# Fitting a nanobody to a helical face of a DUF433 protein

How can a binder cover exposed aromatic and aliphatic side chains while satisfying the hydroxyls and charges around them? That is the problem posed by this largely helical site on a DUF433 domain-containing protein from Halobacteriales. Every structure and outcome here is computed, and none is measured.

Target: MAQRTARIVTDEAVMGGEPRIEGHRISVRQVADWVEKGDLSAKTVADRYDLDIADVYRALTYYHEHPGEMAEVRRRRAEREARARKRAAVTPEDFENASSSEIDEPE

Starting nanobody (VHH): QVQLVESGGGLVQPGGRLRLSCAASGFTISKALMQWYRQSPGTERELVAAIQRKRGRKDYGDSVKGRFTISRDNAKTTVYLEMNSLKPEDTATYYCSAIVSGVLYWGRGTQVTVSS

A model of the two together, with the target as the first chain:
């Protein structure tokens, strides 16, 4: 069986390149959020997401071992989310259907 | 300023017992996530045990569950690992770690060798 502990890996094609638990689509940032902010025990996270408890603690350790990388991960994610909220709040179809568009000057 | 010093390692026969100590200074251990990891040459560090902040919920790696116990003594600022029913595969360098206000610290490690 798994004679090796899952590693923390990055791949630009998976979760935007966020550090994650090898073999899972569960990022280091998510684990840190669930355990340290969300008040879930490490065991609850492991059970809920089918992880070995060691993987959960390895992710927490990685998070605090790489604070610069993790800050950058959070910055990029926040920016992507802000862009997504802007697109959803503007209803591009209605806006484009409604208008000739000289009206966009006020800030 | 934060220091973690492990002690209590040594050579022991299979089936034996050891207690490791991690003397901590520079922080309040009940406010930190305290962990024991171990590493054999050529392998990655493996979680052994963890004790959470505040209430002290404990978790263990599967290979040691039921045989090892983590505990802490806040007055002595020391974290312990009681190791029972030791096996040759428990042979490793054991490291104490602390996550204190978002910063990770490691001790230097103490060697445990289980051999007949």
């Amino acid at each position: 069986m798994a004679q090796r502990t899952a590693r923390i890996v990055t791949d630009e094609a998976v979760m935007g390149g966020e550090p994650r638990i090898e073999g899972h689509r569960i990022s280091v940032r998510q684990v840190a959020d669930w355990v340290e902010k969300g008040d879930l025990s490490a065991k609850t996270v492991a059970d809920r997401y089918d992880l070995d408890i060691a993987d959960v603690y390895r992710a927490l350790t990685y998070y605090h071992e790489h604070p610069g990388e993790m800050a950058e991960v959070r910055r990029r994610r926040a920016e992507r989310e802000a862009r997504a909220r802007k697109r959803a709040a503007v209803t591009p179809e209605d806006f484009e259907n409604a208008s000739s568009s000289e009206i966009d000057e006020p800030e | 300023q934060v220091q973690l010093v492990e002690s209590g390692g040594g050579l022991v026969q299979p089936g034996g017992r050891l207690r490791l100590s991690c003397a901590a200074s520079g922080f309040t251990i009940s406010k930190a996530l305290m962990q024991w990891y171990r590493q054999s040459p050529g392998t990655e560090r493996e979680l052994v045990a963890a004790i959470q902040r505040k209430r002290g919920r404990k978790d263990y790696g599967d290979s040691v569950k039921g045989r090892f116990t983590i505990s802490r003594d806040n007055a002595k600022t020391t974290v312990y690992l009681e190791m029972n029913s030791l096996k040759p595969e428990d042979t490793a360098t054991y490291y104490c770690s602390a996550i204190v206000s978002g910063v990770l610290y490691w001790g230097r490690g103490t060697q445990v060798t289980v051999s007949s």

Numbering is sequential along each chain, without an antibody scheme. Initially, binder L33, L47, A50, Q52 and D59 surround target Y57. Binder Q35 and Y37 hydrogen-bond to target T61, while the CDR3 loop covers target H64. Each mutant is made from, and compared with, the best design so far, called the template.

## I99→T and G102→S

Q: What happens to binding when the nanobody carries I99→T and G102→S?

A: Predicted binding deteriorates. In the template's CDR3, I99 rests against target H64 and the G102 backbone hydrogen-bonds to it. The mutant cannot be placed reliably; lost hydrophobic surface or reduced backbone freedom could be responsible.

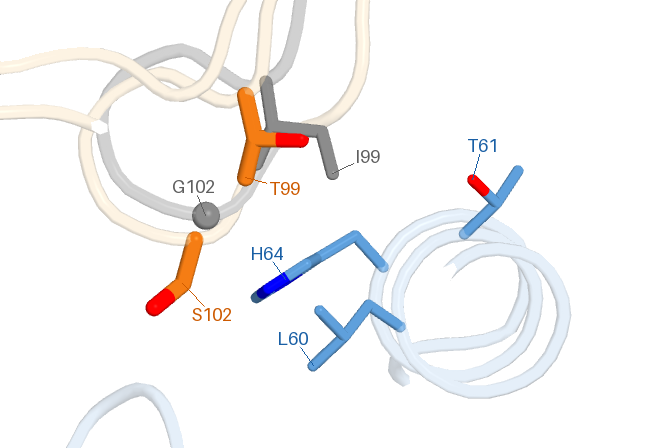
I99→T and G102→S near target L60, T61 and H64, with old side chains gray, new ones orange and target residues blue. Each close-up shows one of several predicted models, with close polar atoms joined by dashes; the text follows the consensus of the predictions, so the two can differ.

## L104→M

Q: Could L104→M weaken the interaction?

A: Yes, it is predicted to weaken. L104 in CDR3 lies across target T61, H64 and E65. Flexible methionine may fit less snugly than a branched side chain, though no dependable pose confirms this.

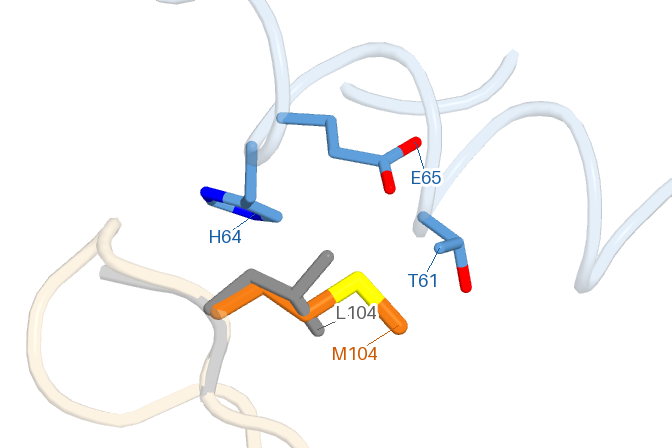
L104→M overlaid on the template's pose, beside target T61, H64 and E65.

## A50→L

Q: Will A50→L let the binder engage the target more strongly?

A: No, predicted engagement is far weaker. A50 in CDR2 sits against target Y57, and the mutant's placement is uncertain. Leucine plausibly crowds a space suited to a methyl group.

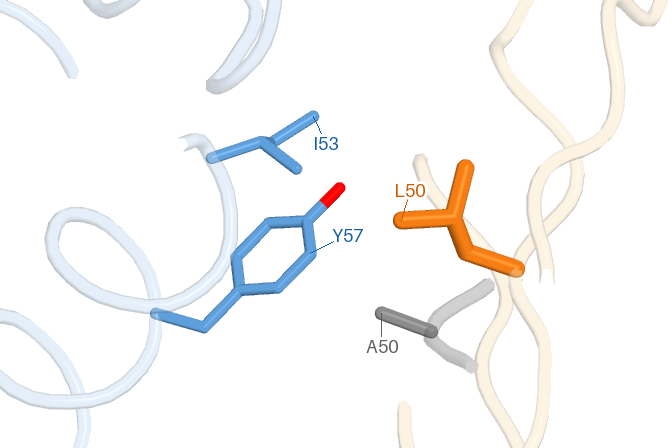
A50→L beside target I53 and Y57.

## Q52→E

Q: What happens to binding with Q52→E?

A: Predicted binding improves greatly. Q52 in CDR2 hydrogen-bonds to target Y57; glutamate instead touches target S41 and hydrogen-bonds to the backbone of target A42. A carboxylate probably suits this spot because backbone NH groups at a helix's start need acceptors. This mutant becomes the template.

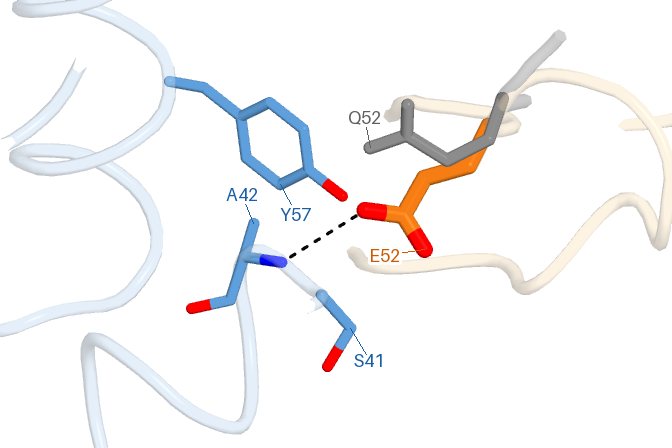
Q52→E with target S41, A42 and Y57.

## I99→N

Q: Could I99→N weaken the interaction?

A: Yes, a large loss is predicted. Binder I99 packs against target H64, whereas the mutant has no credible pose. A polar amide seems a poor substitute for hydrocarbon here.

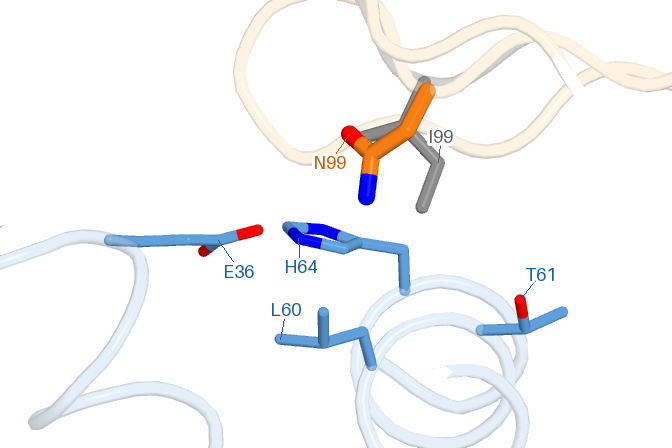
I99→N overlaid on the template's pose, near target L60, T61 and H64.

## D59→N

Q: Will D59→N make the binder hold more tightly?

A: No, its predicted hold is much looser. Both CDR2 side chains touch target I53 and Y57 and hydrogen-bond to the tyrosine. Binder E52 even adds a hydrogen bond to target Y57, and binder I99 reaches target L60. These contacts leave the loss unexplained, though the missing charge may matter.

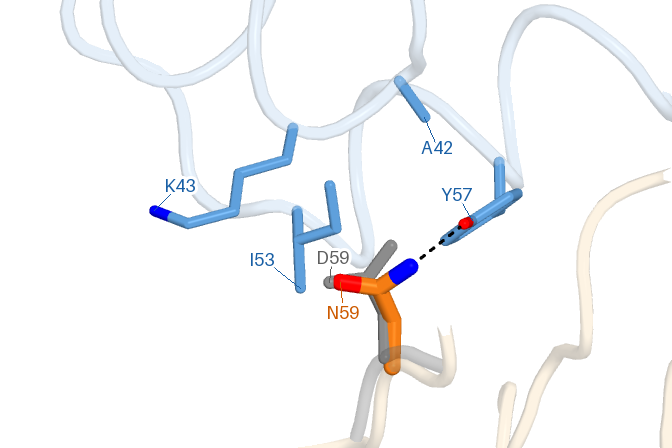
D59→N among target A42, K43, I53 and Y57.

## R55→K and L104→I

Q: What happens to binding with R55→K and L104→I?

A: Predicted binding improves. Neither residue at CDR2 position 55 keeps a target contact. I104 retains leucine's contacts with target T61, H64 and E65, while framework W106 gains a hydrogen bond to target E65. Altered branching may help W106 settle, but neither replacement is tested alone. Both enter the template.

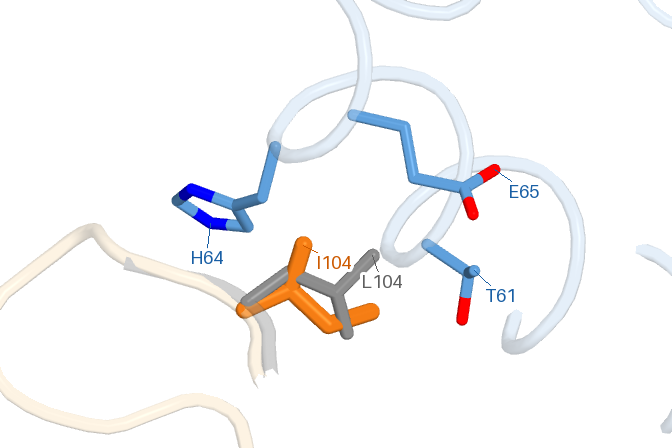
L104→I against target T61, H64 and E65.

## V103→K

Q: Could V103→K weaken the interaction?

A: Unlikely; it is expected to strengthen it. Both CDR3 residues merely graze target H64, but binder I99 gains contact with target L60. Lysine may adjust the loop or attract the acidic target from a distance. K103 joins the template.

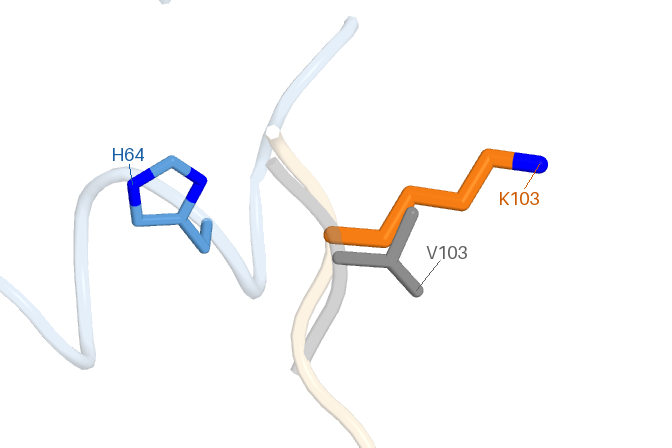
V103→K near target H64.

## R57→K and I99→M

Q: Will R57→K and I99→M let the binder engage more strongly?

A: No, far less strongly, as modelled. R57 in CDR2 lies against target K43, whereas lysine meets target S41. M99 adds target T61 to isoleucine's partners, L60 and H64, but binder W106 loses that threonine. Binder E52 gains a hydrogen bond to target Y57. Either replacement could be the costly one.

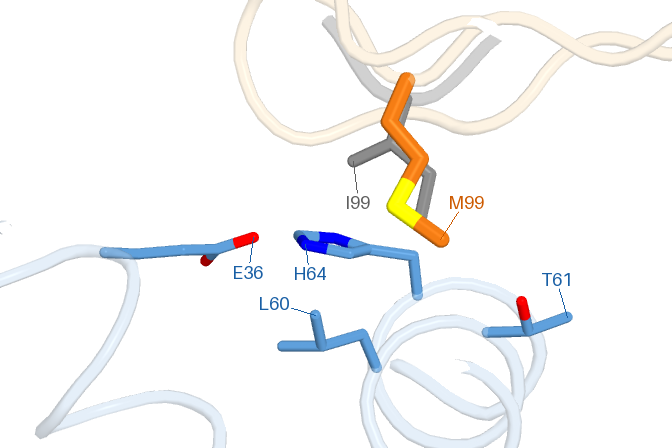
I99→M among target E36, L60, T61 and H64.

## D59→I

Q: What happens to binding with D59→I?

A: Predicted binding deteriorates sharply. Isoleucine still touches target I53 and Y57 but cannot form aspartate's hydrogen bond to the tyrosine. Binder Y37 loses its bond to the target Y57 backbone, and binder E52 and W106 lose packing. Binder R57 now sits near the like charge of target K43, a repulsion aspartate may have tempered.

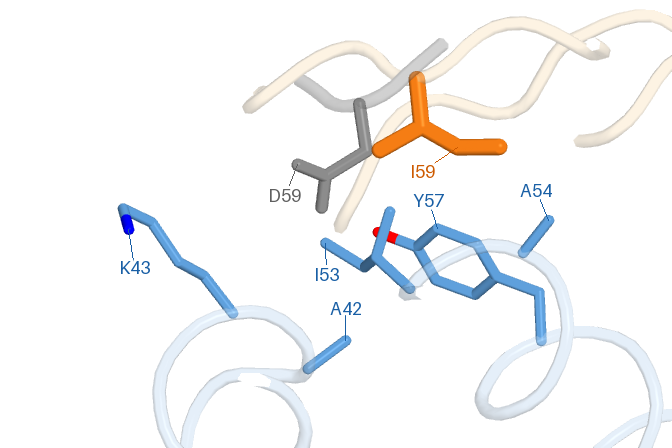
D59→I among target K43, I53, A54 and Y57.

## L33→W

Q: Could L33→W weaken the interaction?

A: Yes, weakening is expected. L33 in CDR1 touches target Y57, and tryptophan also reaches target V35 and L60. Wider contact does not explain a loss; the bulky ring may fit with strain.

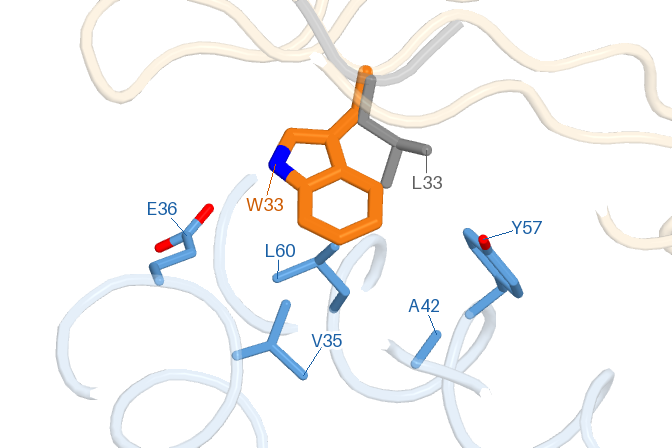
L33→W beside target V35, Y57 and L60.

## R53→K

Q: Will R53→K let the binder engage more strongly?

A: No, about as strongly, by prediction. R53 in CDR2 forms a salt bridge with target D39, while lysine makes no lasting contact. The bridge may contribute little, as is common when water competes. The template stays.

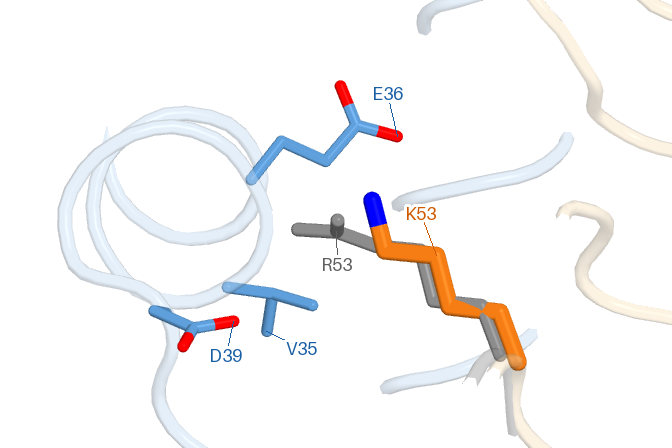
R53→K near target V35, E36 and D39.

## K54→N and I99→L

Q: What happens to binding with K54→N and I99→L?

A: Predicted binding falls steeply. CDR2 position 54 loses a glancing contact with target D39, and L99 keeps target H64 but loses L60. Binder E52 leaves target S41 and A42 to bond with Y57, and binder R53 loses its salt bridge. This rearrangement may explain the fall, but cannot be assigned to either replacement.

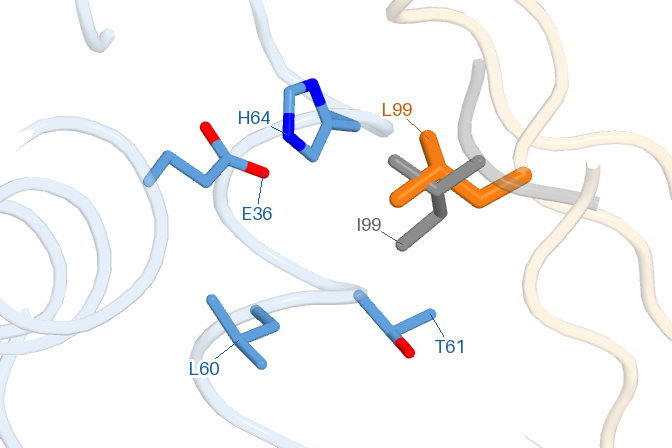
I99→L near target L60, T61 and H64.

## Q35→H and G102→Q

Q: Could Q35→H and G102→Q weaken the interaction?

A: Yes, severe weakening is predicted. Hydrogen bonds vanish from Q35 in CDR1 to target T61 and from the binder's G102 backbone to target H64. The nanobody shifts, leaving H35 without a steady partner and Q102 brushing target H24. Either loss could contribute.

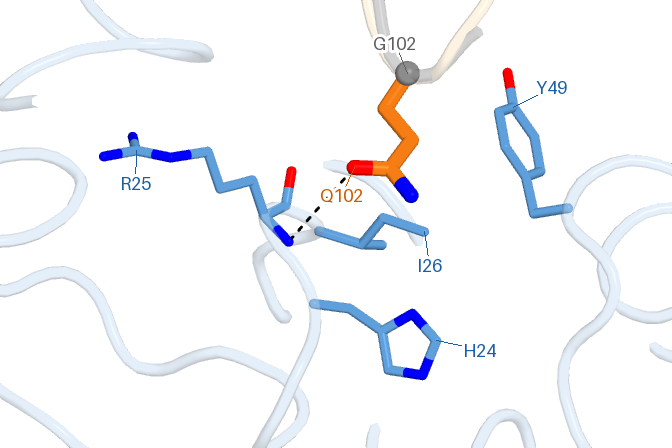
G102→Q near target H24, R25, I26 and Y49, with the template overlaid on the new pose.

## R53→K and K103→N

Q: Will R53→K and K103→N tighten the binder's grip?

A: No, the predicted grip is similar. The salt bridge to target D39 again disappears, and N103 skims target H64 as lysine does. Positive charge at binder position 103 therefore seems dispensable. The template is unchanged.

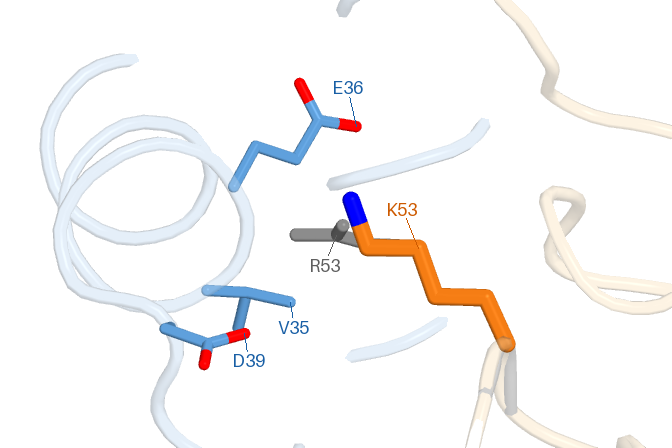
R53→K beside target V35, E36 and D39.

## D59→F and I99→R

Q: What happens to binding with D59→F and I99→R?

A: Predicted binding deteriorates greatly, and no reliable pose emerges. Phenylalanine cannot reproduce aspartate's hydrogen bond to target Y57, and arginine brings charge where isoleucine meets target L60 and H64. Both are plausible causes.

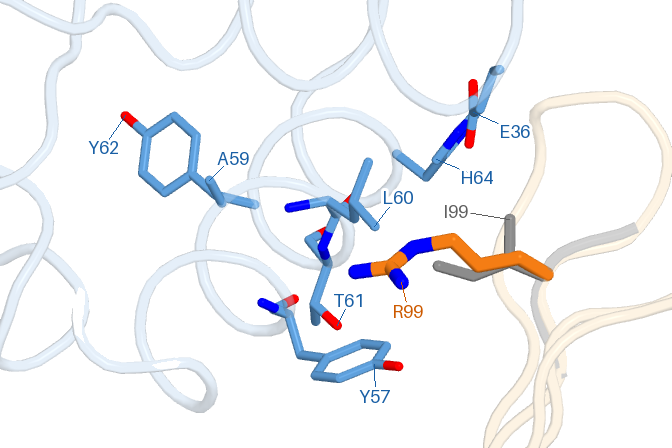
I99→R overlaid on the template's pose, near target E36, L60, T61 and H64.

## R57→D and G102→E

Q: Could R57→D and G102→E weaken the interaction?

A: Yes, it is expected to weaken drastically. In the template, R57 leans on target K43 and the G102 backbone bonds to target H64. Added negative charge might repel this acidic target, or losing glycine might distort CDR3, but the mutant's placement is too uncertain to tell.

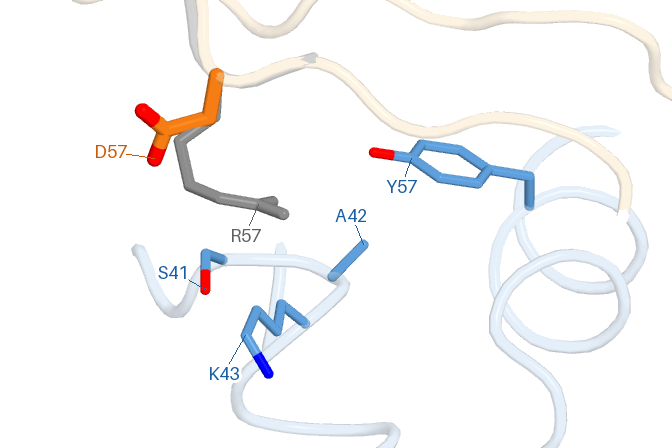
R57→D overlaid on the template's pose, near target S41, A42, K43 and Y57.

## D59→M

Q: Will D59→M let the binder engage more strongly?

A: No, modelled engagement is far weaker. Methionine touches target A54 and Y57, giving up target I53 and the hydrogen bond to the tyrosine. Binder Y37 loses its bond to the target backbone, and binder E52 leaves target S41. New links from binder E52 to target Y57 and binder K54 to target D39 apparently cannot compensate.

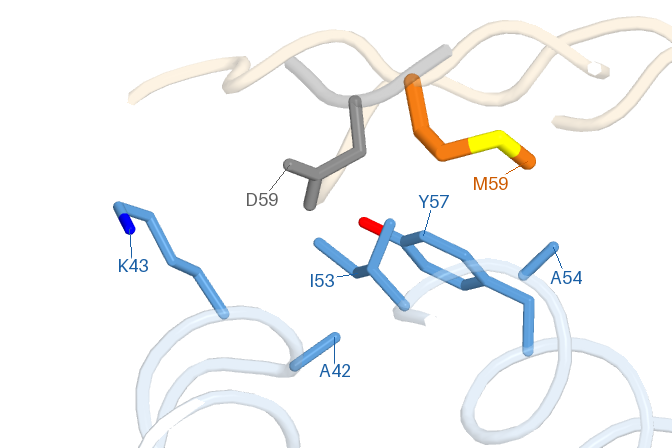
D59→M among target K43, I53, A54 and Y57.

## What this target wants from a binder

The best design carries Q52→E, R55→K, V103→K and L104→I, and is predicted to bind far better than the start, with a confidently modelled interface.

Final nanobody: QVQLVESGGGLVQPGGRLRLSCAASGFTISKALMQWYRQSPGTERELVAAIERKKGRKDYGDSVKGRFTISRDNAKTTVYLEMNSLKPEDTATYYCSAIVSGKIYWGRGTQVTVSS

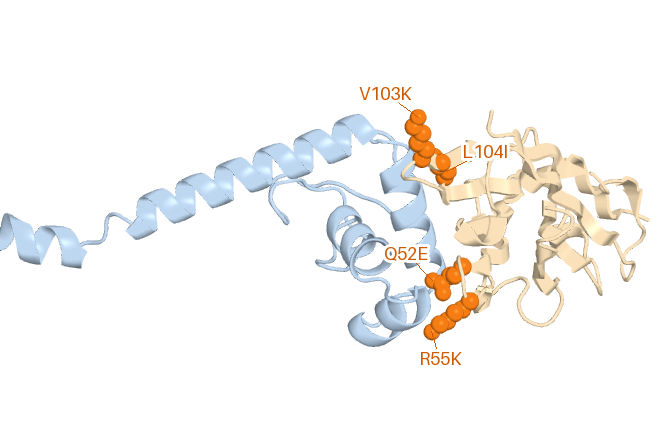
The final complex, with the target pale blue, the binder pale orange and side chains that differ from the start as orange spheres.

Around target Y57, the predictions favor modest nonpolar side chains: binder L33, L47 and A50. Enlarging position 33 or 50 hurts. They also favor two binder carboxylates: E52, which bonds to the target A42 backbone, and D59, which bonds to target Y57 and outperforms both asparagine and hydrophobic substitutes.

Along the same helix, the favored design keeps Q35 and Y37 as hydrogen-bond partners for target T61. Binder I99 covers target L60 and H64, with the binder's G102 backbone bonding to that histidine. Branched I104 and aromatic W106 on the binder cover target T61 and E65. Every mutant altering binder position 99 or 102 fares worse, although only I99→N is tested alone.

Binder positions 53 and 103 appear to tolerate some polar alternatives. In the center, the predictions favor avoiding extra bulk beside target Y57, a polar residue at binder position 99, and loss of either carboxylate.